Tuning a minibinder against a DUF4440 domain-containing protein

The starting design is a 67-residue, three-helix minibinder, and its target is a DUF4440 domain-containing protein from Burkholderiales. Every structure and binding effect here is computed rather than measured, so any of them could be mistaken.

Target: MFKKWMHLCAAVICSMSIAHGAAAAPDEERVAEQVEQLRAAMLHPGDRAALDRLALDELSYGHSNGKVQDKAEFIGALVSGASDFTSIALSDQSVKISGDTAVVRHTLVAVTNDSGKPGNVSLKILMVWKKDSGHWRLLARQAVRFNA

Starting design: QEQSPFTKAQAELFAKAVREQAKRAGPKGKKYAKKVLAELYESLKEAIEKDPEAREAFELFLKLLLQ

The binder's first helix lies across the target's strands, with binder F14 against target S87, A89 and V109 to V111. Its second helix reaches the same strands and forms salt bridges with target E36 and R39. The second and third helices also hold the target's N-terminal helix, including W5, C9, V12 and I13. Each round mutates the baseline, meaning the best design so far.

Round 1. Problem: Before L40M goes on the order sheet, is it predicted to hurt binding? Solution: Yes, modelled binding suffers badly. Binder L40, in the second helix, rests against target S87, which methionine only grazes. Branched leucine probably fits this spot better than a longer, more flexible chain. Binder Q10 also loses its hydrogen bond to target S122. The baseline stays.

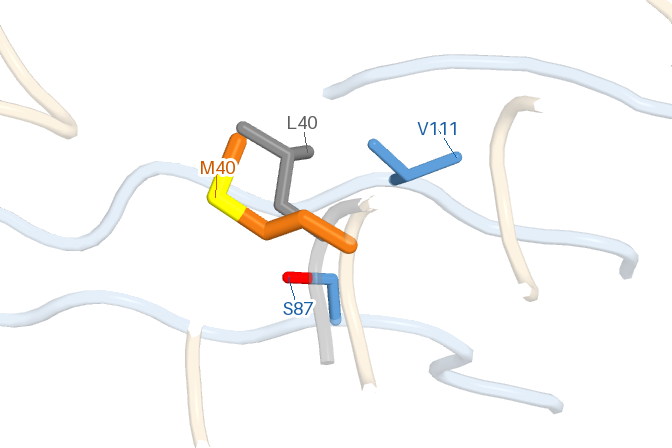
L40M beside target S87 and V111, with the old side chain gray, the new one orange and target residues blue. These views use one predicted model apiece and draw its polar contacts as dashes; a bond that most other predictions lack is treated as absent in the text.

Round 2. Problem: Does E2S/R19T push predicted affinity up or down? Solution: Neither, it seems. Binder position 2, in the opening loop, has no lasting target contact either way. In the first helix, threonine gives up R19's hydrogen bond to the target S17 backbone. Bonds from binder Q10 to target S122 and binder S43 to target T86 also go, so all of these look dispensable here. The baseline is unchanged.

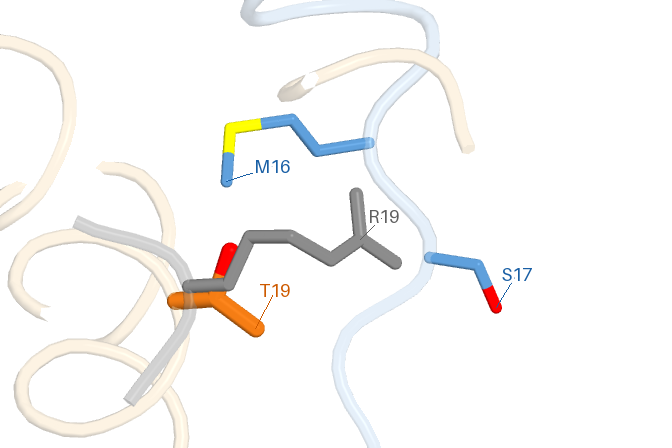
R19T near target M16 and S17.

Round 3. Problem: How would K30L change the modelled interaction? Solution: It likely wouldn't. Binder K30, in the second helix, hydrogen-bonds to the backbone of target C14 and M16 and leans on I18. Leucine cannot make those bonds and just brushes target I13 and I18. New packing of binder Q10 on target V109 and binder Y41 on target C9 may compensate. The mutation is not kept.

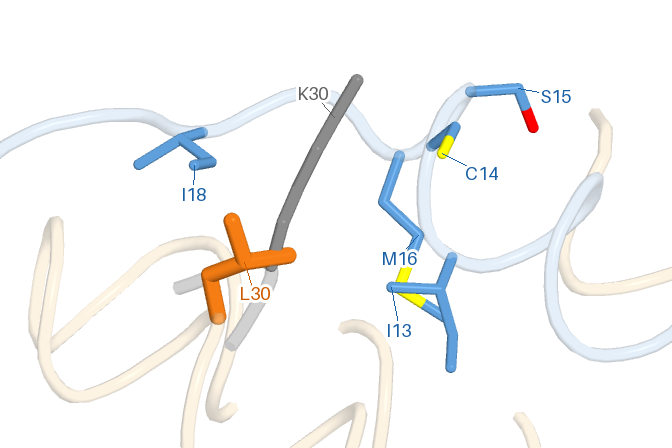
K30L among target I13, C14, S15, M16 and I18.

Round 4. Problem: Is L44E expected to hurt or help binding? Solution: It hurts the prediction severely. Binder L44, in the second helix, sits against target V111, and with glutamate the complex has no reliable placement. A carboxylate pressed against valine would likely shed water without gaining a polar partner. Leucine stays.

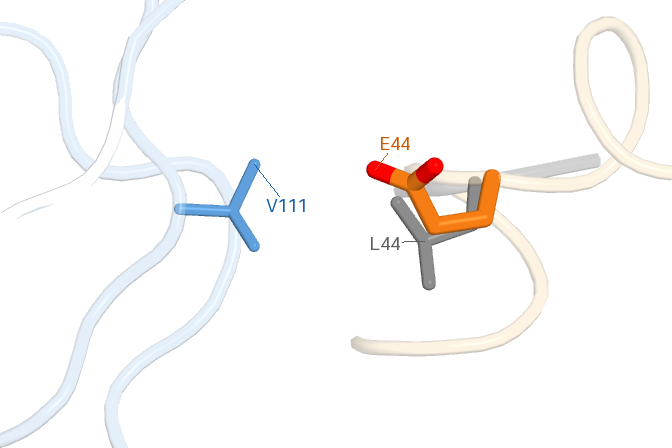
L44E next to target V111.

Round 5. Problem: Does A33G/L44K retain less predicted affinity than the baseline? Solution: Yes, far less. Binder A33 and L44, both in the second helix, normally touch target M16 and V111 respectively, but this variant's binding mode is uncertain. Glycine may loosen the helix, so the blame cannot be divided. Alongside round 4, though, it suggests position 44 dislikes either charge. Both mutations are dropped.

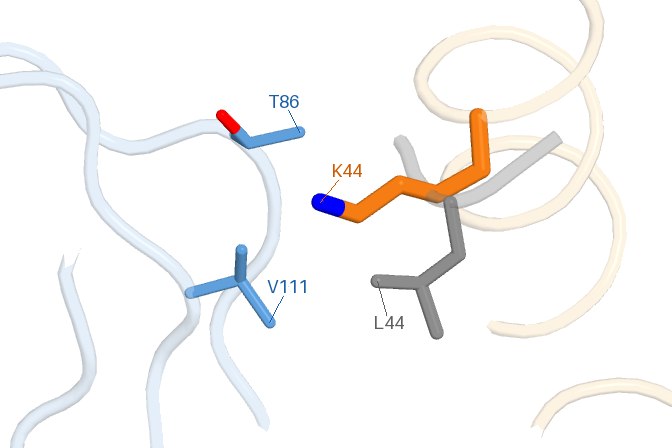
L44K near target T86 and V111.

Round 6. Problem: What is the predicted binding consequence of Q10N/K23N? Solution: Improvement. In the first helix, binder Q10 touches target N120 and hydrogen-bonds to S122 and the V121 backbone. The shorter asparagine loses those bonds but packs against V109 and N120. Binder position 23 trades a backbone bond with target G21 for packing and a hydrogen bond at A19. Compact amides may fit more snugly, though neither is tested alone. This becomes the baseline.

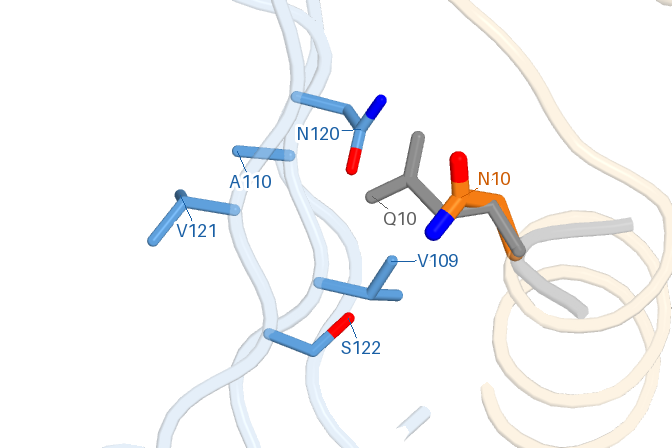
Q10N among target V109, A110, N120, V121 and S122.

Round 7. Problem: Before I order S4E, is it expected to hurt binding? Solution: Yes, predicted binding drops sharply. Binder position 4, in the opening loop, keeps its backbone hydrogen bond to target N120. Binder Q3 gains contact with target K117, while binder K45 leaves target F2. These small shifts do not explain so large a loss. Serine remains.

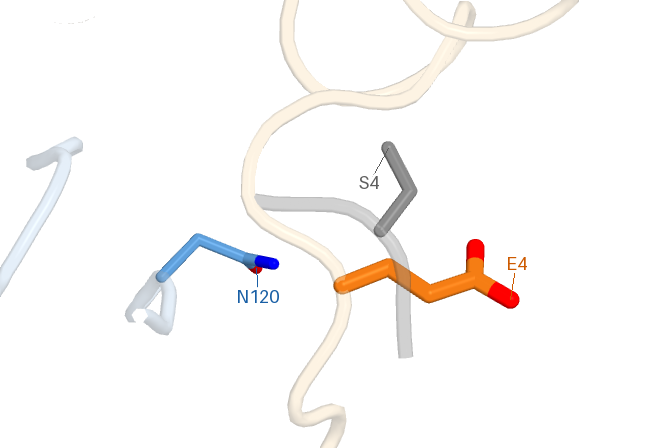
S4E beside target N120.

Round 8. Problem: Which way does L40Q/S43V move computed affinity, up or down? Solution: Down, a long way. In the baseline's second helix, L40 meets target S87, while S43 hydrogen-bonds to target T86 and touches V111. The variant finds no convincing position on the target. Glutamine makes a greasy contact polar and valine replaces a hydroxyl with bulk, so either could be responsible. Neither is kept.

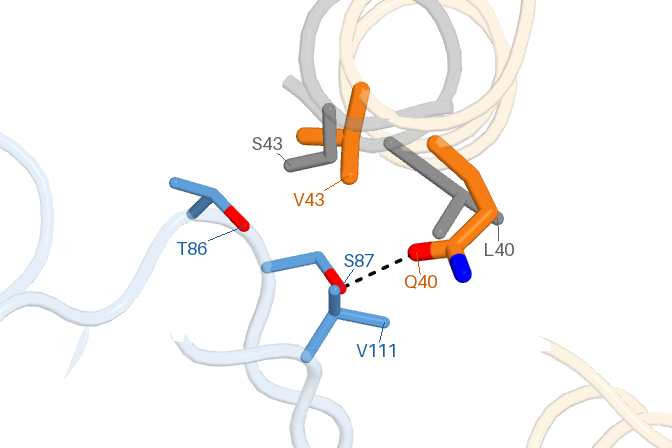
S43V and L40Q near target T86, S87 and V111.

Round 9. Problem: What would K16H do to the predicted interaction? Solution: It would strengthen it. Binder K16, in the first helix, forms a salt bridge with target D92. Histidine instead hydrogen-bonds to that aspartate and lays its ring against it, perhaps a closer fit. Binder A22 and A25 gain contacts with target M16 and H20 respectively, while binder A17 leaves target L90 and binder K30 loses its bond to M16. H16 joins the baseline.

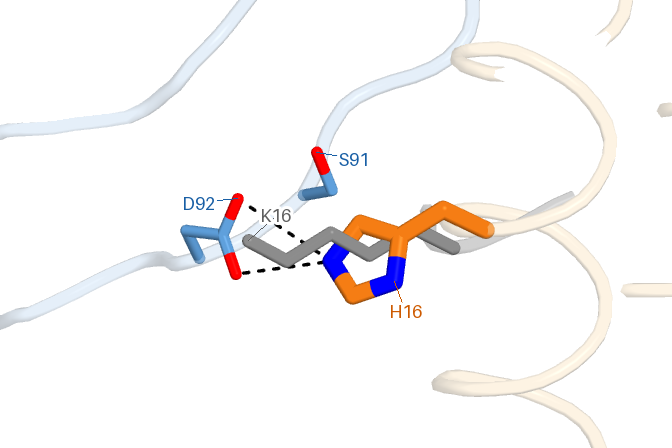
K16H beside target S91 and D92.

Round 10. Problem: Does L13D/K34Y hurt or help modelled binding? Solution: It hurts, heavily. Binder L13, in the first helix, covers target V109 and F146, whereas aspartate reaches only V109. In the second helix, binder Y34 keeps lysine's contact with target I13 and adds hydrogen bonds to the target backbone at A10 and C14. Charge on a hydrophobic patch is a plausible cost, but the mutations are not separated. The baseline holds.

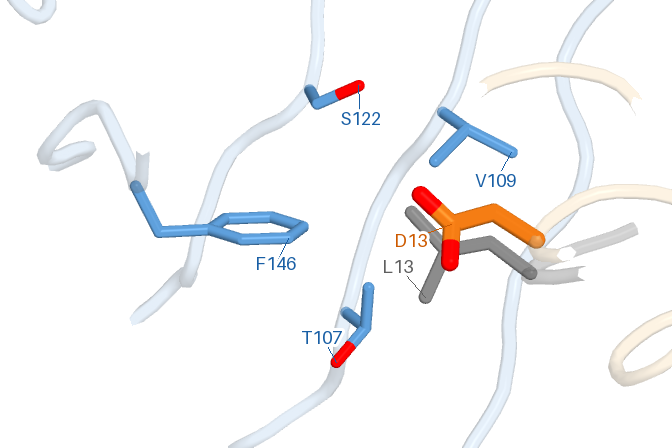
L13D near target T107, V109, S122 and F146.

Round 11. Problem: Is E20Q/E49F predicted to keep less affinity than the baseline? Solution: Yes, much less. Binder E20, in the first helix, touches target S91 and hydrogen-bonds to the D92 backbone despite the nearby like charge. Binder E49, in the second helix, has no persistent contact. Glutamine might seem to ease the repulsion, yet the variant cannot be placed with confidence, and the new phenylalanine could equally be the cause. Both are discarded.

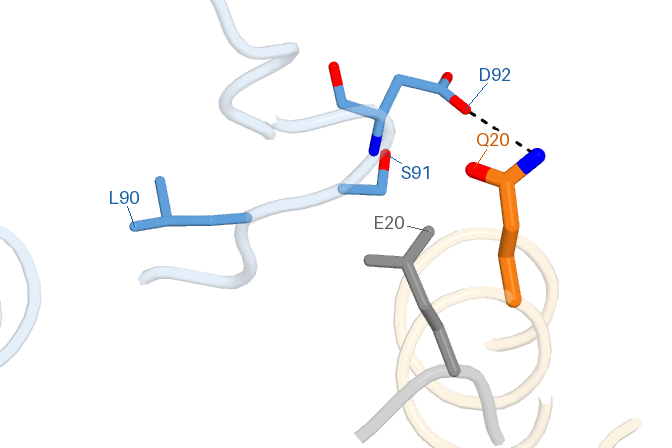
E20Q near target L90, S91 and D92.

Round 12. Problem: What verdict describes the expected effect of L37P on binding? Solution: Decline, and a steep one. Binder L37 lies midway along the second helix, against target C9 and I13. With proline, no dependable complex emerges. Proline lacks the backbone NH that a helix needs, so it probably distorts the helix as well as removing hydrophobic bulk. L37 is retained.

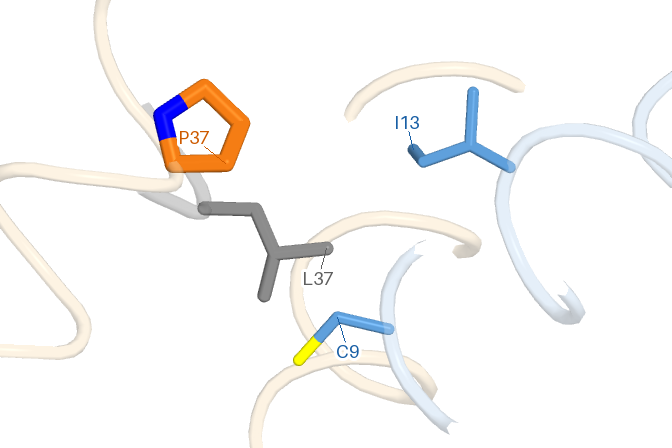
L37P by target C9 and I13, with the variant laid onto the earlier design's pose.

Round 13. Problem: Before E20D/S43A is ordered, do the predictions say it hurts binding? Solution: Yes, it suffers greatly, and the modelled arrangement becomes unreliable. Aspartate keeps the charge at binder position 20 but may be too short to reach the target D92 backbone. Alanine at binder position 43 removes the hydroxyl that bonds to target T86. Either could account for the loss, and the baseline stands.

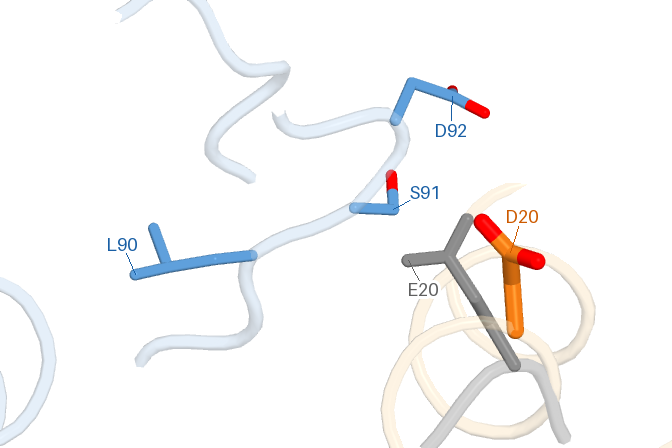
E20D by target L90, S91 and D92, with the variant laid onto the earlier design's pose.

Round 14. Problem: Would you expect S43D to push affinity up or down? Solution: The prediction goes far down. Binder S43 nestles against target T86 and hydrogen-bonds to it, while the aspartate variant has no trustworthy fit. Together with the valine and alanine variants, which carry other mutations, this suggests a site suited to a small, uncharged, polar side chain. Serine stays.

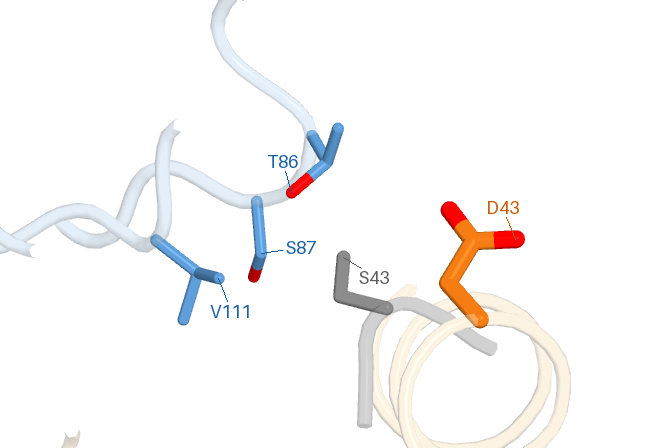
S43D by target T86, S87 and V111, with the variant laid onto the earlier design's pose.

Round 15. Problem: How would N10E/I48L alter the computed interaction? Solution: It would weaken it greatly. In the baseline, binder N10 touches target N120, and binder I48, in the second helix, rests on target W5. The variant's placement is too uncertain to read contacts from. Added length and charge at position 10 may be the trouble, or the altered branching at 48. Neither carries forward.

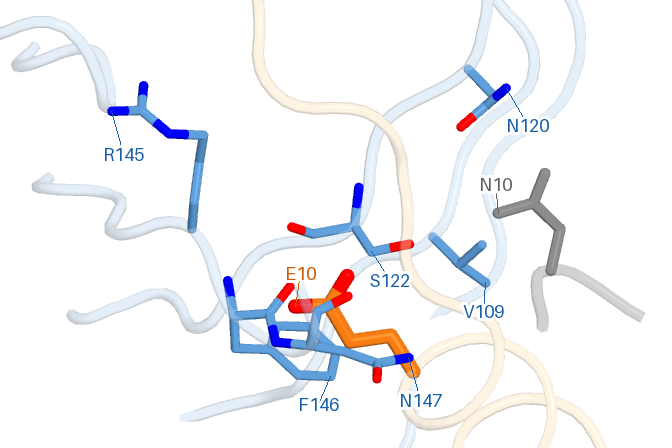
N10E by target V109, N120, S122, R145, F146 and N147, with the variant laid onto the earlier design's pose.

Round 16. Problem: Does V36E/L65I help or hurt predicted binding? Solution: It hurts a great deal. Binder V36, in the second helix, only skims target R39 and S87 to A89. Glutamate presses on A89 without forming a salt bridge. In the third helix, isoleucine loses binder L65's hold on target V12 and M16, and binder F14 also slips off target S87. Unpaired charge and lost packing may both contribute. The baseline is kept.

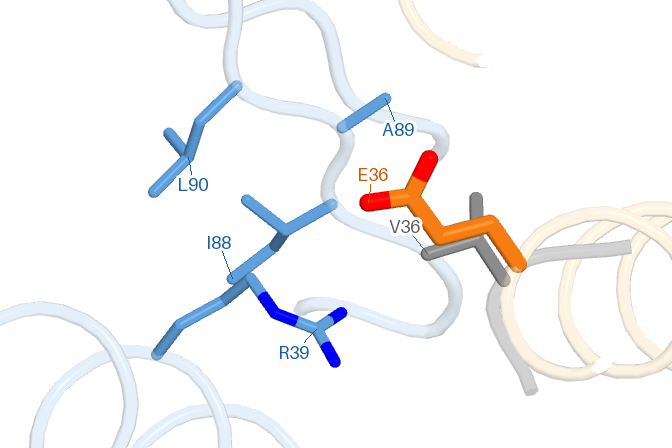
V36E near target R39, I88, A89 and L90.

Round 17. Problem: Does F14L/L40M retain less modelled affinity than the baseline? Solution: Yes, far less, with no credible docked arrangement. Binder F14 spreads its ring over the target's strands, an area leucine would probably cover less well. However, L40M alone is already costly in round 1, so the role of F14L remains unresolved. Both are rejected.

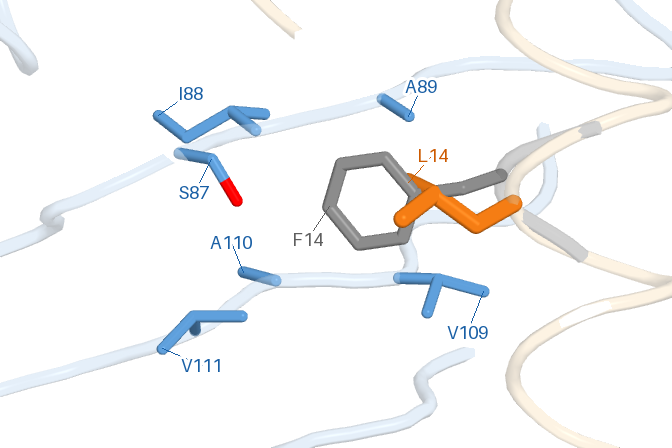
F14L over target S87, I88, A89, V109, A110 and V111.

Round 18. Problem: What does H16K/A25R do to predicted binding? Solution: Improvement. Binder K16 restores the salt bridge to target D92 and touches S91. Binder position 25, in the first helix, swaps alanine's contact with target H20 for a salt bridge to target E36. Binder F6 also gains target V111, while binder L13 loses target F146. This variant outperforms the round 6 design and differs from it only by A25R, which points to the arginine and plausibly its charge pairing. Both mutations enter the baseline.

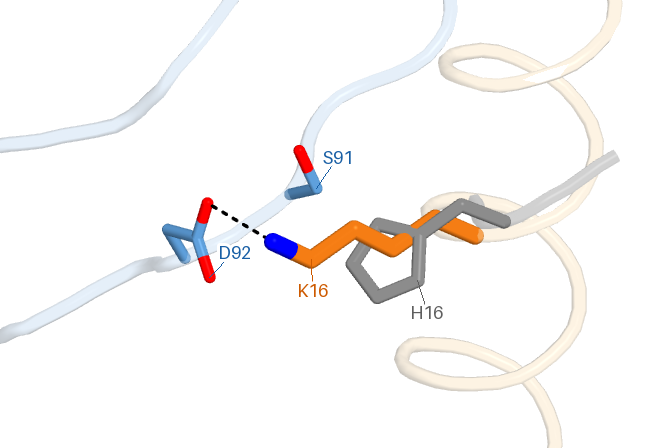
H16K beside target S91 and D92.

The best design overall comes from round 18 and carries Q10N/K23N/A25R relative to the start. It is predicted to bind far better, with a confidently modelled interface.

Final design: QEQSPFTKANAELFAKAVREQANRRGPKGKKYAKKVLAELYESLKEAIEKDPEAREAFELFLKLLLQ

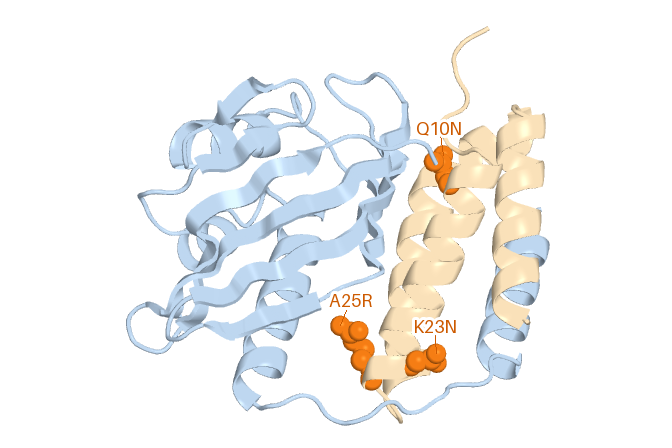
The whole final complex, with the target pale blue, the binder pale orange and side chains that differ from the start as orange spheres.

So what does this target want? The predictions favor a hydrophobic core built on intact helices, with binder L40 against target S87, L44 against V111 and L37 against C9 and I13. Binder F14 and L13 on the strands, and I48 and L65 on the target's N-terminal helix, also look worth keeping, though they are only changed in pairs.

Around that core, the predictions favor serine at binder positions 4 and 43, the asparagine pair at 10 and 23, and arginine at 25 facing target E36. Position 16 suits a hydrogen-bond donor for target D92, either histidine or lysine, and glutamate remains the safest choice at 20. Positions 2, 19 and 30 appear more forgiving. The changes to avoid are charge at 44, acids at 4 or 43, proline at 37 and even the mild-looking swap to methionine at 40.